Q: What chemical problem does this site on the Panacea domain-containing protein from Coriobacteriales pose?

A: A binder has to cover a long, largely hydrophobic helical surface while also accommodating the polar and charged groups beside it. The structures and binding effects discussed here are all inferred by computation, not measured.

Q: The target sequence is: MRAVDVANYLVERWGRYCPATIHKLNRLVYLVQAEAIATTGEPLFEDRIEAWQCGPVVPAVIHAFGEWGGTAITEPTEHVKVKPDAACLIDSVAEKYGPLSAFDLVSLVRRPGGAWARVYAPGREAEITFDAIKASAVVSADASRPEPFSATLDAVARNMPRALKMLETS

The starting design, a 64-residue minibinder with two helices joined by a loop, is: MSREEKKEELKKELEENKKKAEERIEQIKEWKKNSDNLTDEEFEKGMKQFSDALKDVKEILKKL

A model of the two together, with the target as the first chain:
Amino acid sequence: MRAVDVANYLVERWGRYCPATIHKLNRLVYLVQAEAIATTGEPLFEDRIEAWQCGPVVPAVIHAFGEWGGTAITEPTEHVKVKPDAACLIDSVAEKYGPLSAFDLVSLVRRPGGAWARVYAPGREAEITFDAIKASAVVSADASRPEPFSATLDAVARNMPRALKMLETS
Amino acid sequence: MSREEKKEELKKELEENKKKAEERIEQIKEWKKNSDNLTDEEFEKGMKQFSDALKDVKEILKKL
Repeated sequence: MRAVDVANYLVERWGRYCPATIHKLNRLVYLVQAEAIATTGEPLFEDRIEAWQCGPVVPAVIHAFGEWGGTAITEPTEHVKVKPDAACLIDSVAEKYGPLSAFDLVSLVRRPGGAWARVYAPGREAEITFDAIKASAVVSADASRPEPFSATLDAVARNMPRALKMLETS
Repeated sequence: MSREEKKEELKKELEENKKKAEERIEQIKEWKKNSDNLTDEEFEKGMKQFSDALKDVKEILKKL
């Protein structure tokens, strides 16, 4: 398969459930490859993945969907027939990671011990190789996720009424 | 627990909320430096949400 085939499948099959900008789509495509290597020992696609400052980038996906800019991608560039095993893998990734916000996806793919963190060097667009992904804690079915960004806002929201009450005399 | 003990516990929680909100703001700014990772809309929304929360926490901590 090509990385663009994965991207088109995600947009067509999952776009209504998990709307994605080009950045979110790109990260989901990376996570599909990471899952493929973790579960089957083989890459799903051979396209280059690069370590950029904010995370993994699949340049082929960026080039294919660039016209969408910052808007949610609602149409694939082409219809893709996907083999059942690949479809099952992509669906699993979409179900697990598709509901995450853009912030949470950035935090996940940049996490310490992940493939990106092992490769990234400022000023270089180094390839995130098969070996880097295979060695990654993310690839090894990491059950520990970074805390959601919304948890910070939720904690503040819980504490504001308590604080206001503490300031009152009655 | 006494009122003073409850107040001190709440101040500690609010200081942690402040620290975390400051961290989230810096993370969002770092990610936006390379615009390819966040849209302008995602950046502005995140910055507003966390900056408003941080402002509220700072003001309440001053009064406690």

True or false: the I28F+N37H variant binds less tightly than this starting design.

A: True, it is predicted to bind less tightly. In the binder's first helix, F28 meets target F103 and F149, as isoleucine does. In the loop, H37 keeps a hydrogen bond to target R27, but the backbone bonds from binder 37 to target R27 and binder D36 to target H23 disappear. Either swap could be responsible. The start remains the working design, on which variants are built and against which they are judged.

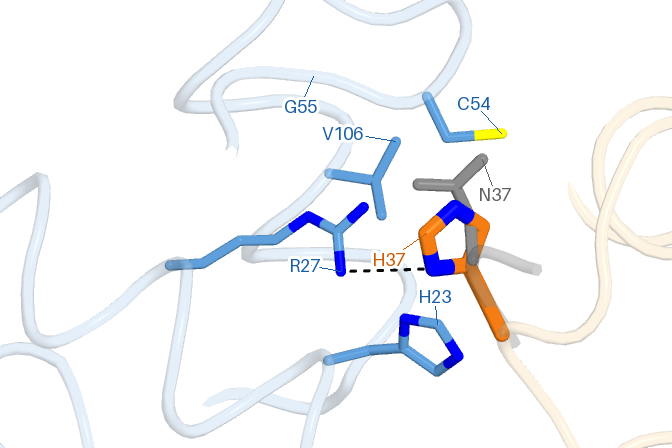
N37H is shown near target H23, R27 and C54, with the old side chain gray, the new one orange and target residues blue. In every panel, a dashed line is a polar contact in that particular model; the text follows the consensus of the predictions, so the two can differ.

Q: How would you characterise the effect of E30H+D36T?

A: Neutral: predicted binding is about the same, so neither swap is kept. Binder position 30 gives up marginal contact with target Q53 and R110, and position 36 loses its backbone bond to target H23. Binder N37 gains a hydrogen bond to that histidine, which may compensate.

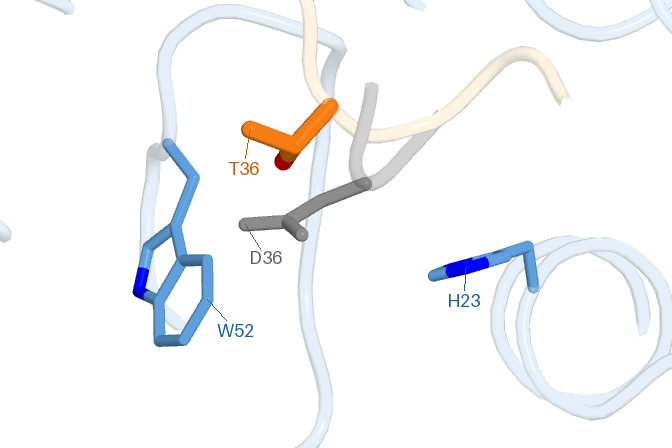
D36T is shown with target H23 and W52.

Q: If K7R is made, is the result a stronger or weaker binder?

A: Neither; it is modelled as comparable, and K7 stays. Both long, positive side chains rest against target M166 from early in the first helix, so the contact changes little.

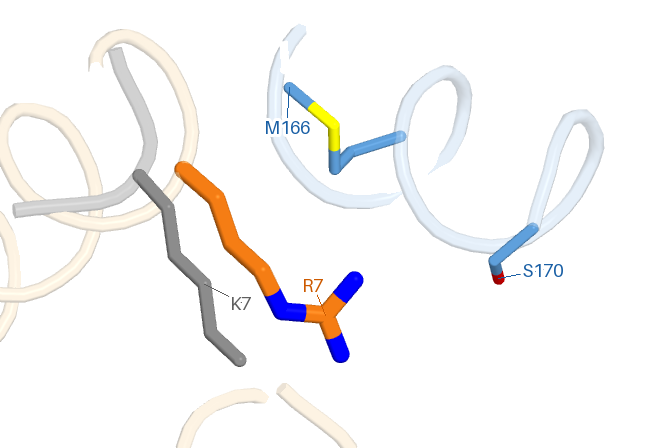
K7R is shown with target M166 and S170.

Q: True or false: W31F+L38I binds less tightly than the working design.

A: False; it is predicted to bind far more tightly, and becomes the working design. Late in the first helix, F31 keeps tryptophan's contacts with target F103, V106 and F149 but drops C54 and S107. In the loop, I38 lies against target F103, as leucine does. Binder R24 also gains hydrogen bonds to target T152 and the P148 backbone. A smaller ring may let the helix settle better, though the swaps' contributions cannot be separated.

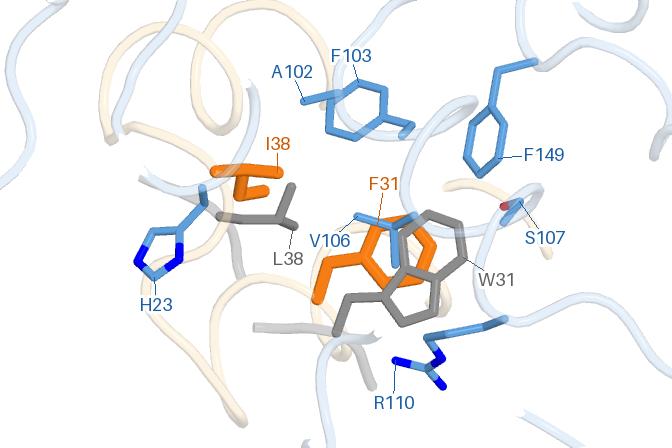
W31F+L38I is shown with target residues including F103, V106, S107 and F149.

Q: Characterise the effect of E13D+A21L+F31M.

A: Favourable: computed binding improves, and all three first-helix swaps carry forward. D13 preserves the salt bridge to target R162. L21 reaches target T152 and V156, where alanine only grazes T152. Flexible M31 keeps the ring's contacts with target F103, V106 and F149. Some packing is lost elsewhere, including binder A53 against target V156. Leucine filling a hydrophobic gap is a plausible benefit, but no variant isolates it.

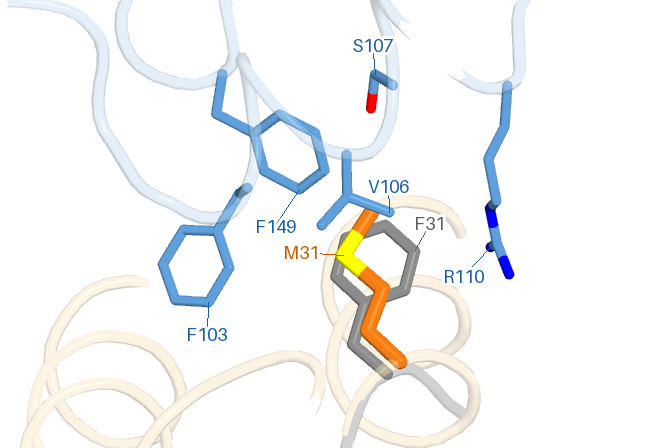
F31M is shown with target residues including F103, V106 and F149.

Q: Would you call R24V+D56L a stronger or weaker binder?

A: Much weaker, by prediction, so it is set aside. In the first helix, V24 still touches target F149 but cannot make arginine's hydrogen bonds to target T152 and the backbone of E147 and P148. Binder K20 and L21 also lose contact with target T152. In the second helix, L56 meets target M160, which aspartate hardly reaches. The lost hydrogen bonds are a likely cost, although position 56 may contribute.

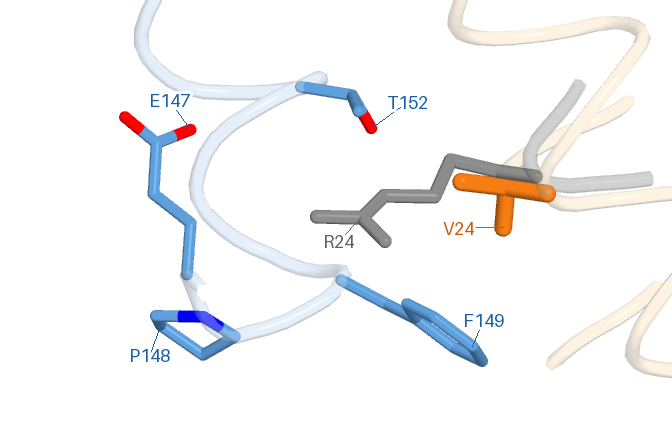
R24V is shown with target E147, P148, F149 and T152.

Q: True or false: the I28L variant binds less tightly.

A: True, and the predicted loss is large, so I28 stays. Both isomers contact target F103 and F149, while binder E30 loses a salt bridge that it makes to target R110 in the working design. The contacts hardly explain so large an effect. Perhaps isoleucine, branching nearer the backbone, fits these rings better.

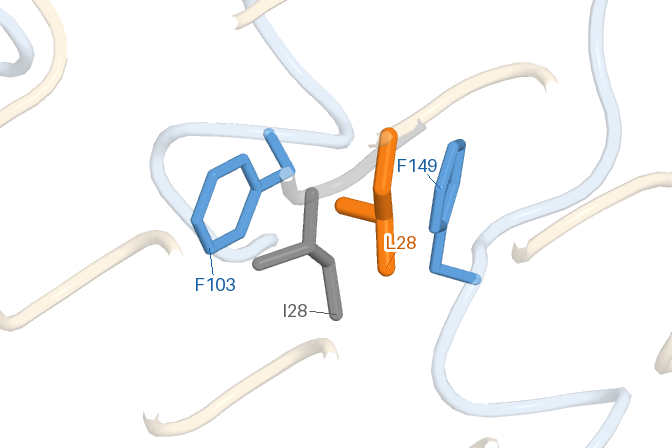
I28L is shown with target F103 and F149.

Q: What is the effect of R24G on binding?

A: Unfavourable: modelled binding suffers, and R24 is retained. Glycine loses the hydrogen bonds to target E147, P148 and T152 and scarcely reaches F149. This single swap supports a role for arginine's reach and polar tip, though glycine may also loosen the helix.

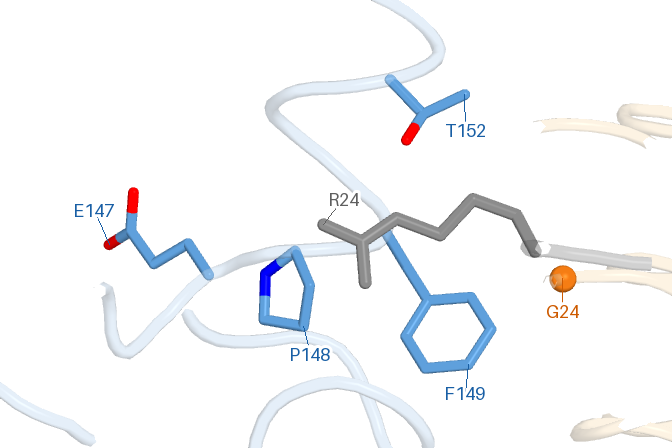
R24G is shown with target E147, P148, F149 and T152.

Q: With I28F+E30K, is the binder stronger or weaker?

A: Much weaker in the prediction, and neither swap is kept. F28 still meets target F103 and F149, but binder M31 loses target F149 and binder R24 loses its bond to target P148, suggesting crowding. K30 gives up glutamate's hydrogen bond to target Q53 and salt bridge to R110. Bulk and charge reversal could both matter.

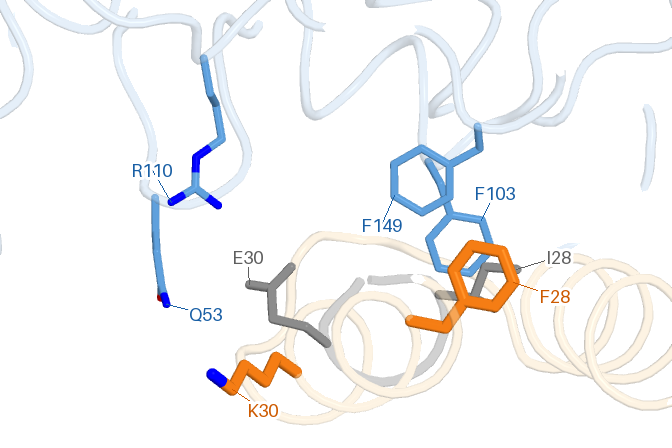
I28F+E30K is shown with target Q53, F103, R110 and F149.

Q: True or false: E42Y binds less tightly than the working design.

A: True, it is expected to bind far less tightly, so E42 stays. This second-helix glutamate only brushes target A102 and F103, whereas tyrosine lies against both and hydrogen-bonds to the A102 backbone. Binder I38, however, loses its contact with target A102. The ring may displace the loop, but the contacts do not clearly account for the size of the loss.

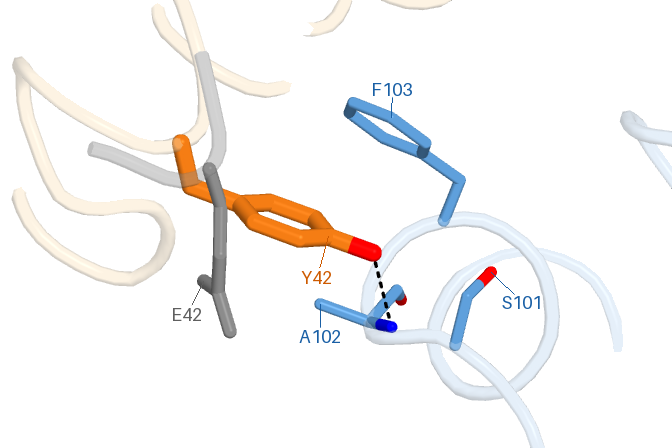
E42Y is shown with target S101, A102 and F103.

Q: How would you characterise N37G?

A: Favourable: predicted binding improves, and G37 joins the working design. Asparagine's side-chain contacts with target R27 and C54 vanish, but the backbone bond to R27 survives. Binder S35 gains a backbone bond to target H23, and binder D36 gains one to target R27 along with contact with W52, although binder I38 loses target A102. Glycine's conformational freedom probably helps the loop present its backbone to this polar patch.

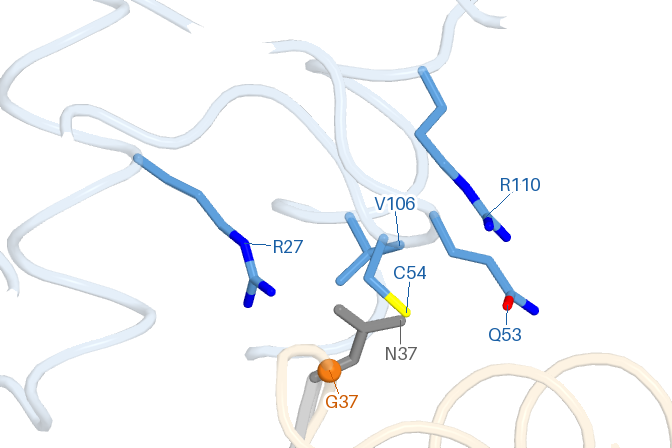
N37G is shown with target residues including R27, Q53 and C54.

Q: If R3M+A53T is made, is the result stronger or weaker?

A: Neither; computed binding is comparable, and the working design stands. Near the binder's N-terminus, M3 loses arginine's hydrogen bonds to target T169 and the M166 backbone. In the second helix, T53 contacts target L153 and V156, where alanine only skims L153. The changes may cancel, or both may matter little.

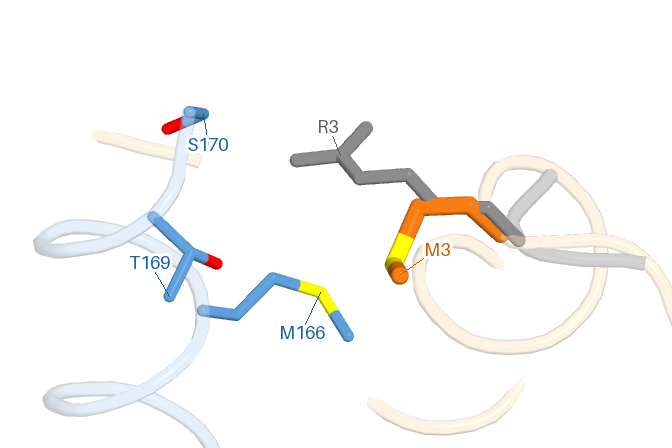
R3M is shown with target M166, T169 and S170.

Q: True or false: the K6N+K7L variant binds less tightly.

A: False; predicted binding is roughly equal, and both lysines stay. Binder position 6 remains at the fringe of target M166, while L7 leans on it as lysine does. Since lysine, arginine and leucine all serve at position 7, that contact seems not to need a charge.

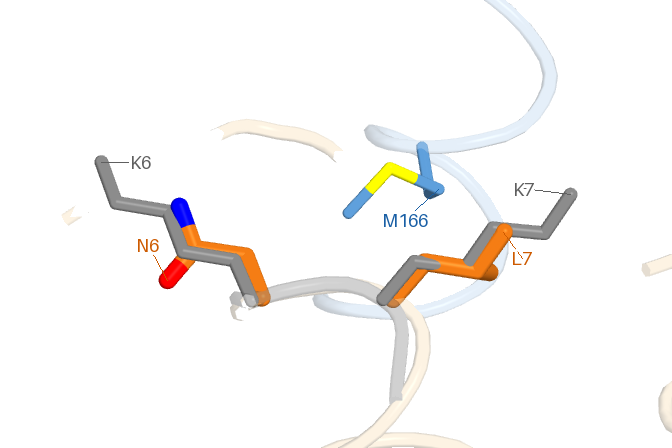
K6N+K7L is shown with target M166.

Q: Characterise the effect of D36L+E42R.

A: Strongly unfavourable: modelled binding falls sharply, and the pair is dropped. L36 keeps the backbone bond to target R27 and spreads across Q53, C54, V106 and R110, but loses aspartate's contact with target W52 and hydrogen bond to the C54 backbone. Binder E30 and N34 lose their bonds to target Q53, and the salt bridge to target R110 breaks. Binder R42 has less contact with target A102 than glutamate has. Leucine may be intruding on a polar network, though arginine could share the blame.

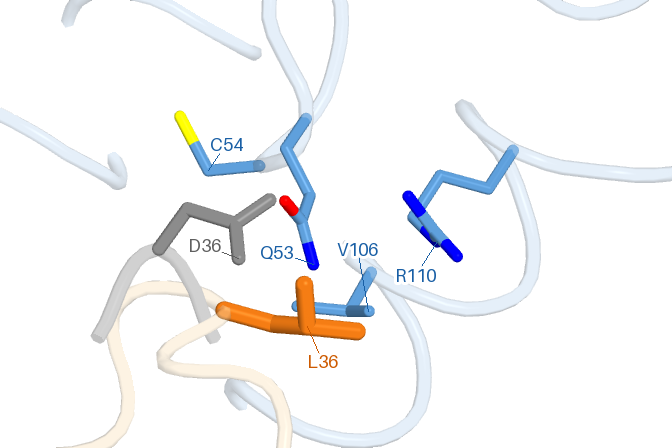
D36L is shown with target Q53, C54, V106 and R110, with the old binder laid onto the new pose.

Q: Would R24L+E30K+N34L make a stronger or weaker binder?

A: Far weaker, as predicted, so none of the swaps is kept. L24 touches target P148, F149 and T152 without arginine's hydrogen bonds. K30 loses target Q53 and R110, and L34 in the loop loses asparagine's hydrogen bond to target Q53. Each swap removes polar pairing, and hydrophobic contact apparently does not replace it.

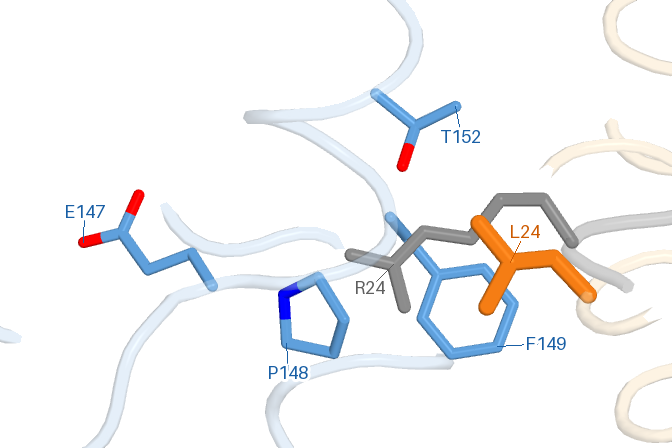
R24L is shown with target E147, P148, F149 and T152.

Q: True or false: M31V binds less tightly than the working design.

A: True, its computed binding is weaker, and M31 stays. Valine keeps target V106 but loses F103 and F149, and binder S35 loses its backbone bond to target H23. Valine is probably too short to span a patch that methionine and phenylalanine both cover.

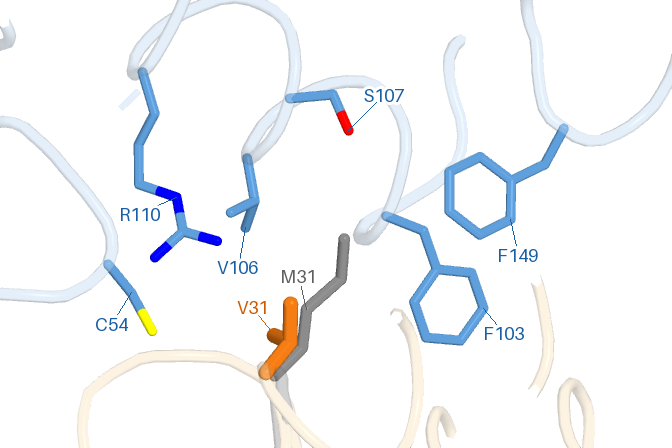
M31V is shown with target residues including F103, V106 and F149.

Q: Which design is best overall?

A: The one carrying E13D+A21L+W31M+L38I+N37G. It is predicted to bind far better than the start, with a confidently modelled interface. Its sequence is: MSREEKKEELKKDLEENKKKLEERIEQIKEMKKNSDGITDEEFEKGMKQFSDALKDVKEILKKL

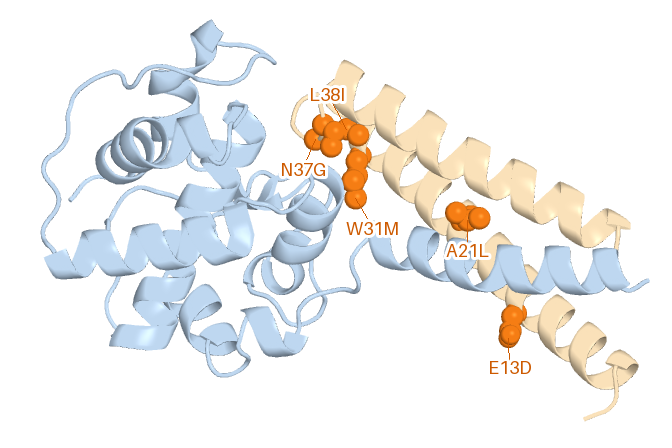
The whole final complex is shown with the target pale blue, the binder pale orange and side chains that differ from the start as orange spheres.

Q: So what does this target want from a binder?

A: The predictions favour closely fitted hydrophobic side chains around target F103, V106 and F149: isoleucine at binder 28 and, at 31, methionine or phenylalanine, with more reach than valine and less bulk than tryptophan. Binder L21 and I38 belong to the best design, though neither is assessed alone. Binder F50, V57, I60 and L64 cover the target's hydrophobic helix but are never varied, while positions 3, 6 and 7 appear tolerant.

Around that core, the predictions favour polar partners: binder R24 for target T152 and the E147 and P148 backbone, binder E30 and N34 for the target's Q53 and R110 patch, and binder D36 with flexible G37 for target R27 and C54. They argue against reshaping position 28, placing tyrosine at 42, and combinations that reverse the charge at 30 or trade the hydrogen bonds at 24, 34 and 36 for hydrophobic contact.